Designing a minibinder against a fungal rhodanese domain

The binder covered a patch of a rhodanese domain-containing protein from Dikarya where a largely hydrophobic helix face meets loops bearing charged side chains and exposed backbone. The binder, 63 residues long, laid two helices across this surface. All structures and outcomes described here were computed, and none was measured.

Target sequence: MASEPPPQQPSEPPPWWAALPEPQSSSPHVEASQVLQLLQADESARRTQQFLLVDVRRTDWEGGTISTSLNLPAQSFYHTRPVLYRLAHQAGIKQIIFYCGSSNGRGPRCAGWMQDYLNEVGEKNITVLVLKGGIKGWQRTYGGKLMDNYDEKAWAEVSK

Starting binder: MTKKELIERAKKILDNDIELLEILDEEMKNMSPKEREGAAYIISSLLRRVKNIVEIIYKIFED

This is the structural model for those sequences.
């Protein structure tokens, strides 16, 4: 006689990060005004910025991204950490700033994973940060200012 | 944004992206296949932005 307990929970699929290690680090937040200041301050002399913006949304282009952002979906980011580090190190990047929609989930998780990697390789000169409020906070404060591929229609639906 | 402001911003973004692509090209000489997969995500993002900037520049000169 076969026994079959019926575990019906949870009714939702597991989170996409369930098979990945839990991040051990947390990263401080930066305000949108600080990121705006960085973008405006770096317009003059340097060929490259000394900061890197990383938008980890999966539907990355919806509504647009903050100018100069790399769009690296969170679902693929864990294994991209070493290459992002090599790029940032060689480019002289001093800050890597992560964000997602609201920066309450995917952004902090990816930042934690990146900081864990930096700790693992002994990197002490790159600061990992999370954009407070994410792209939604940016749009709410600045509209399409300094955004690439800004789509006003997408934001009109969100603000309802 | 004025046409002049759009051109200046496009130039700065392109200069930044080209330098990042040059750095990745050099770093890829010593990457494993798994590392090259990670690089592909970054390269794809940079190329997508270059494509979008070219489209913006093209629209500036349609008028």

Initially, the binder's first helix ran past target R47, T48 and Q49 toward L87 and R86, while its second lay along target residues 68 to 72. Each step altered the binder and was compared with the baseline, the best design up to that point.

1. With E to T at position 27, the design underperformed in silico and was set aside. Binder E27 had formed a salt bridge and a backbone hydrogen bond with target R86 and rested against Q90. Threonine merely leaned on R86, suggesting that a short, neutral side chain could not replace the long acid.

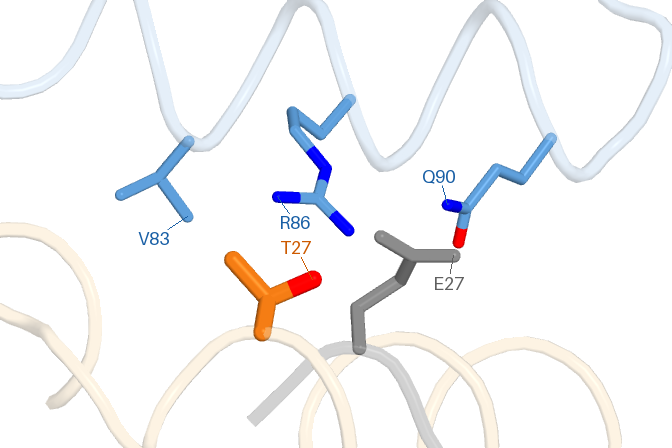
E to T at position 27 near target V83, R86 and Q90, with the old side chain gray, the new one orange and target residues blue, as in all close-ups. Only one of the repeated predictions is pictured each time, with dashes for its possible hydrogen bonds; the text goes by what most predictions agree on, which may be fewer bonds.

2. Combining E to D at position 19, E to D at position 35 and R to K at position 49 gave a poorer predicted binder. The shortened acids lost their salt bridges to target R47 and R86, respectively, and lysine gave up hydrogen bonds to the backbone of target T68 and S69. Reduced reach was a plausible common cause, but no substitution could be singled out, and none was kept.

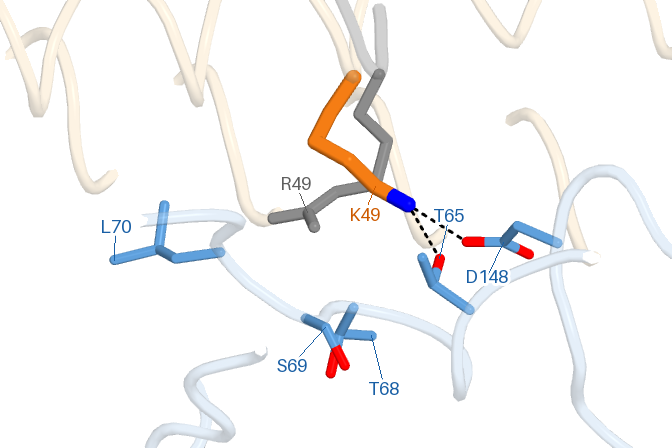
R to K at position 49, with target T65, T68, S69, L70 and D148.

3. Substituting D to E at position 15 left predicted binding about the same. Either acid only grazed target R47, so the added length apparently offered little. The baseline kept aspartate.

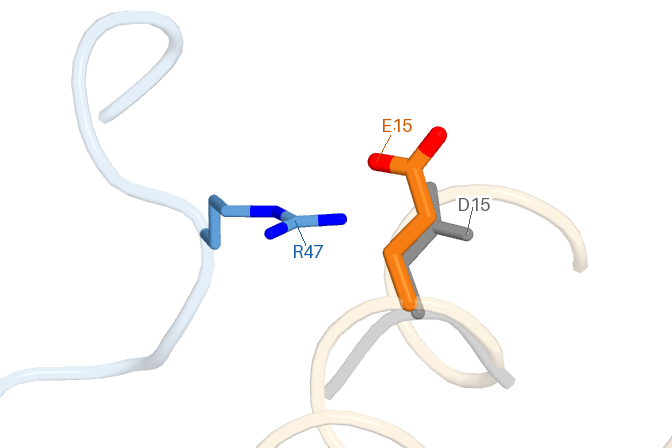
D to E at position 15, beside target R47.

4. The substitution E to D at position 22 was predicted to boost binding and entered the baseline. Glutamate in this first-helix position had formed a salt bridge with target R47, whereas aspartate made no lasting contact. The contacts did not explain the gain, but that salt bridge was evidently dispensable in the model.

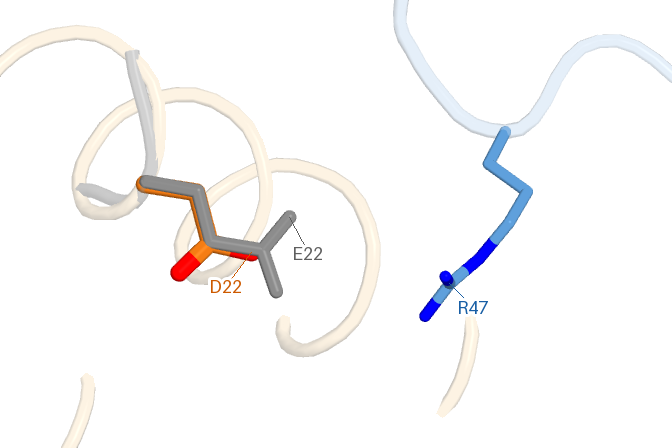
E to D at position 22, beside target R47.

5. A design carrying E to S at position 27 and L to I at position 46 scored far below the baseline and was dropped. Isoleucine preserved leucine's contact with target L70, but serine lost the bonds to target R86 and the contact with Q90. Together with step 1, this pointed toward the missing glutamate, although the branched isoleucine may also have contributed.

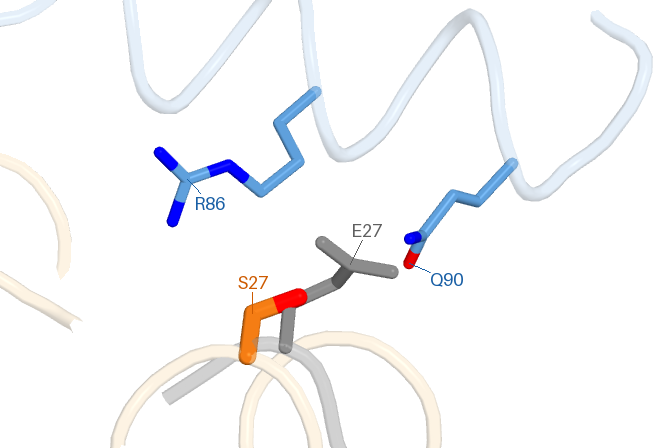
E to S at position 27, with target R86 and Q90.

6. Changing L to F at position 20 was predicted to diminish binding, so leucine stayed. The ring extended the contact with target L87 to L52 and A91, yet binder N16 lost its hydrogen bond to the target Q49 backbone and binder E19 left target T48. The extra bulk may have displaced neighbors along the first helix.

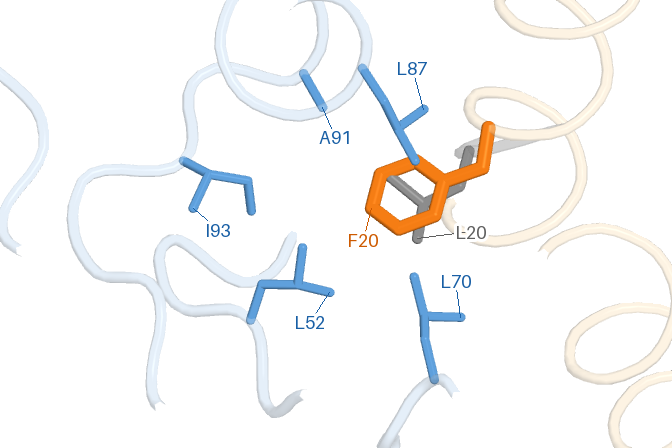
L to F at position 20, among target L52, L70, L87, A91 and I93.

7. Pairing N to A at position 16 with M to W at position 31 produced a much poorer predicted binder, which was discarded. Asparagine had bonded to the target Q49 backbone, and methionine, in the loop between the binder's helices, had lain against target V83 and R86. The variant could not be placed reliably, so a lost hydrogen bond and an oversized ring both remained possible causes.

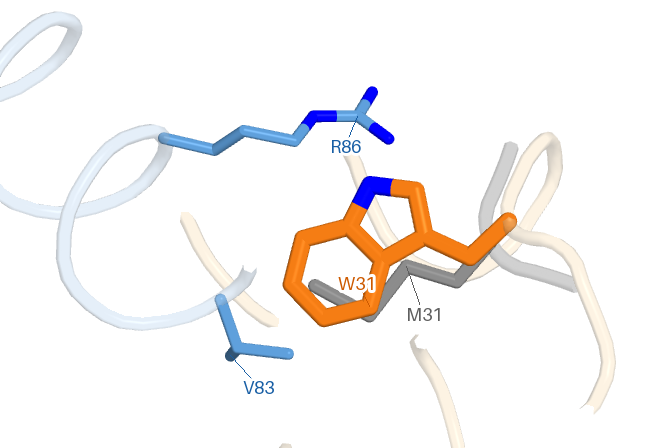
M to W at position 31, with target V83 and R86.

8. On its own, R to K at position 49 underperformed by a wide margin in silico, and arginine was retained. Lysine still bonded to the backbone of target T68 but no longer to that of S69. Since the charge was unchanged, the longer reach and broad hydrogen-bonding group of arginine probably mattered at this loop.

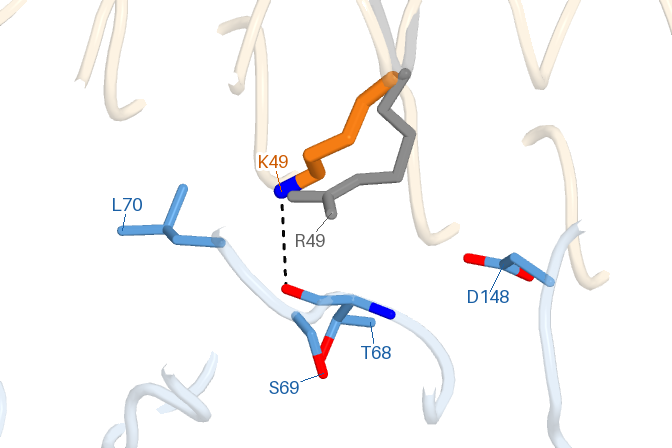
R to K at position 49, with target T68, S69, L70 and D148.

9. Together, K to E at position 12 and Y to A at position 41 were predicted to diminish binding sharply, and neither was adopted. Lysine had brushed target D42, and tyrosine had rested on target S76. No trustworthy arrangement of the complex emerged. Either placing an acid near D42 or removing the aromatic surface could have been responsible.

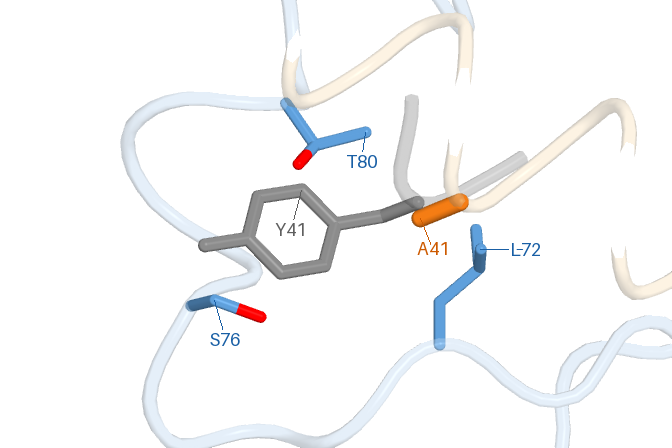
Y to A at position 41, with target L72, S76 and T80.

10. The set G to S at position 38, R to K at position 49 and N to Y at position 52 scored far below the baseline and was rejected. Serine gained a hydrogen bond to the target H79 backbone, and tyrosine traded a hydrogen bond with target N149 for packing against W61 and N149. Lysine again lost the bond to target S69. Given step 8, it could have accounted for the decline without help from the others.

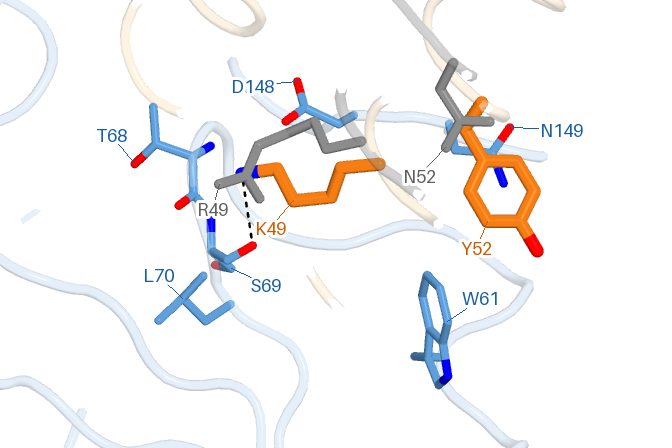
R to K at position 49 and N to Y at position 52, with target W61, T68, S69, L70, D148 and N149.

11. With R to H at position 9 and A to E at position 39, the design was a far poorer predicted binder and went no further. In the baseline, arginine had touched target L146, bonded to the M147 backbone and paired with D148, while alanine sat at the edge of target V83. The variant's placement was uncertain. Histidine may have been too short, or glutamate unwelcome beside a hydrophobic residue.

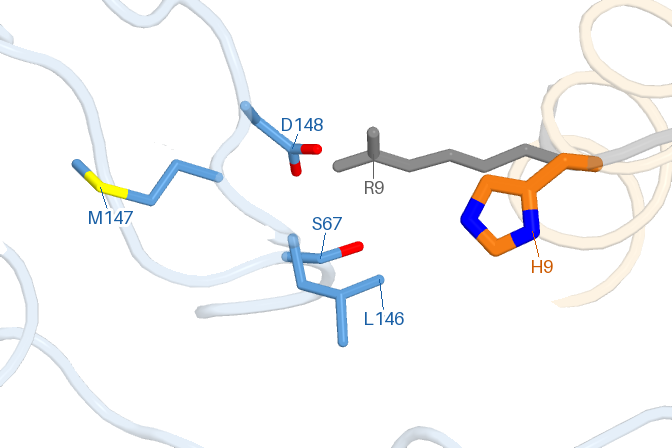
R to H at position 9, with the variant laid onto the earlier design's pose, near target S67, L146, M147 and D148.

12. Introducing D to E at position 15, L to I at position 24 and R to A at position 48 made the design underperform greatly in silico, leaving the baseline unchanged. No dependable binding geometry was obtained. The first substitution had been neutral alone, which cast suspicion on the others: leucine had nestled against target L87, and arginine had lightly touched target N71.

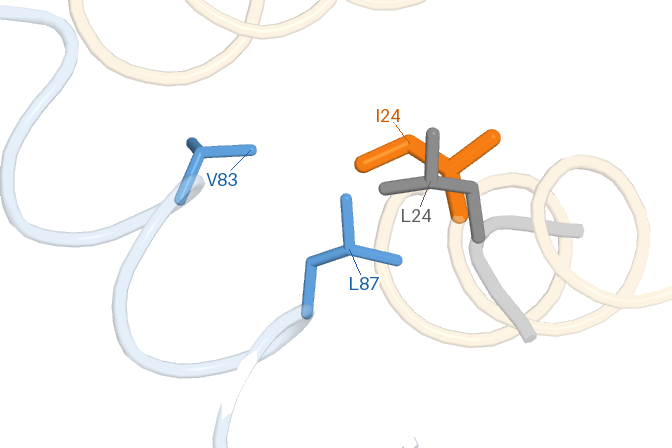
L to I at position 24, with target V83 and L87.

13. The combination of E to F at position 19 and S to V at position 45 outperformed the baseline in silico and replaced it. Phenylalanine kept the contact with target T48 and reached A91. Valine exchanged serine's hydrogen bond to the target N71 backbone for contact with L70, while binder Y41 moved from target S76 to L72 and P73. Better hydrophobic coverage was a likely explanation, though the credit could not be divided.

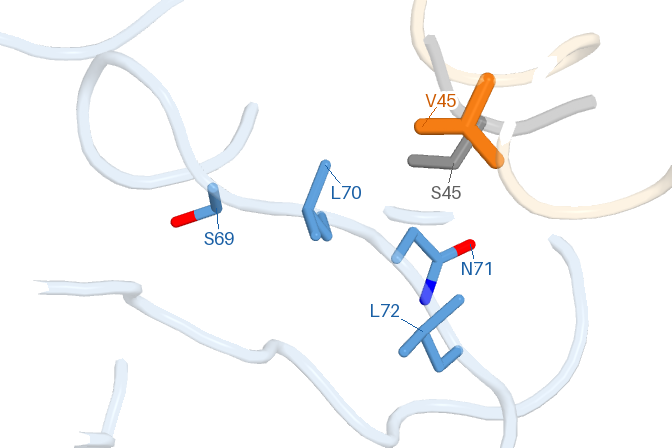
S to V at position 45, with target S69, L70, N71 and L72.

14. Making F to M at position 19 and E to A at position 35 was predicted to diminish binding greatly, and both were discarded. Methionine touched target T48 and A91, as the ring had. Alanine, on the second helix, lost the salt bridge to target R86 and most of the contact with V83. That was the more visible loss, though methionine might also have fitted less well.

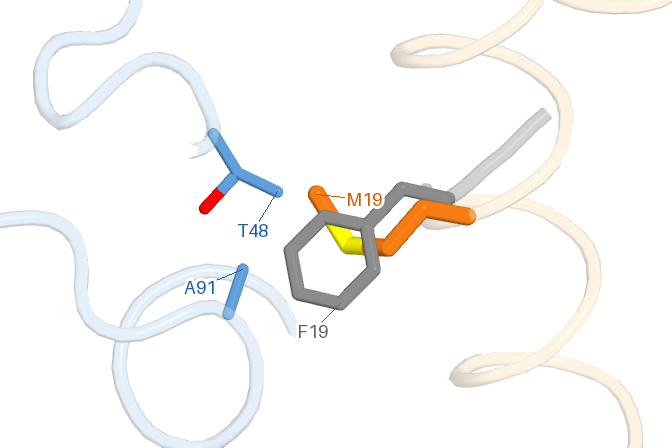
F to M at position 19, with target T48 and A91.

15. With N to T at position 30, G to S at position 38 and N to Y at position 52, the design was a better predicted binder and became the baseline. Threonine hydrogen-bonded to target R86, previously engaged through this position's backbone. Serine settled against target T80 and V83, where glycine had offered little. Tyrosine turned a glancing contact into packing against target D148 and N149, with a hydrogen bond to the N149 backbone. Individual contributions were unresolved, but the return of S38 and Y52, now alongside R49, supported blaming lysine in step 10.

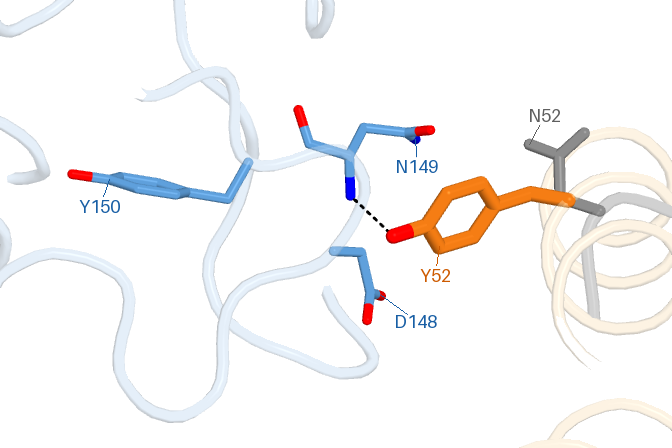
N to Y at position 52, with target D148, N149 and Y150.

16. A variant with R to I at position 36, R to K at position 49 and E to N at position 62 scored far below the baseline and was not kept. Positions 36 and 62 had no persistent target contact before or after. Lysine held the backbone bonds to target T68 and S69 this time, but lost arginine's salt bridge to D148. It seemingly could not serve all these partners at once, although the other substitutions might have affected the binder's own helix.

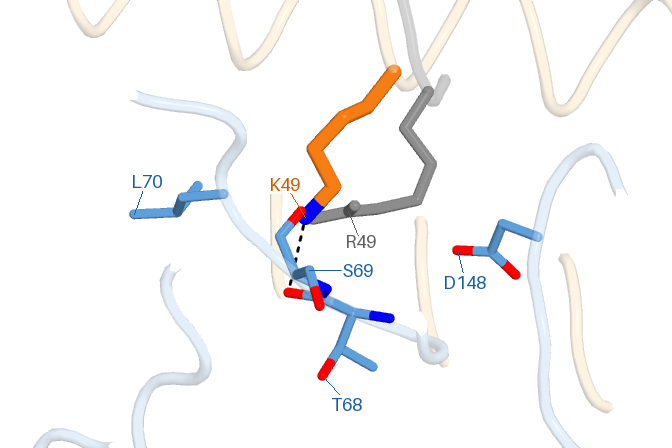
R to K at position 49, with target T68, S69, L70 and D148.

The best design came from step 15. It carried F19, D22, T30, S38, V45 and Y52, scored far above the starting binder and had a confidently predicted interface.

Final binder: MTKKELIERAKKILDNDIFLLDILDEEMKTMSPKERESAAYIISVLLRRVKYIVEIIYKIFED

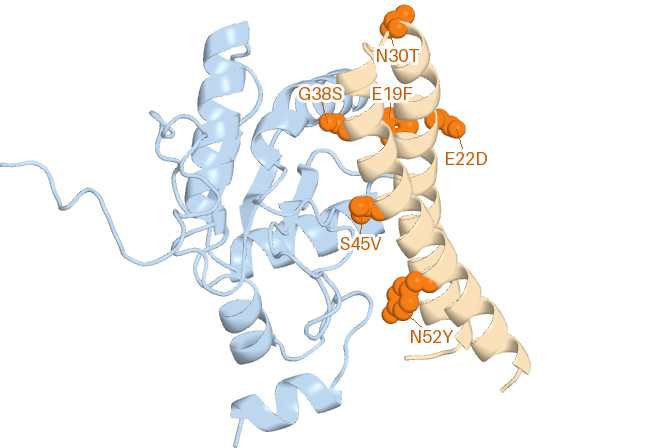
The final complex, with the target pale blue, the binder pale orange and side chains that differ from the start as orange spheres.

For this target, the predictions favored a hydrophobic center bordered by long charged side chains. Binder L20, I23 and L24 covered target L87, F19 covered T48 and A91, M31 met V83, and Y41, V45 and L46 lay along L70, L72 and P73. At the border, the clearest preferences were arginine at position 49, for the target T68 and S69 backbone and D148, and glutamate at position 27, for target R86. Less direct evidence supported keeping binder E35 for R86 and N16 for the Q49 backbone, and adding T30, a small S38 and an aromatic Y52 together. The predictions argued against lysine at position 49, short neutral residues at 27 and phenylalanine at 20, while a salt bridge from position 22 to target R47 appeared unnecessary.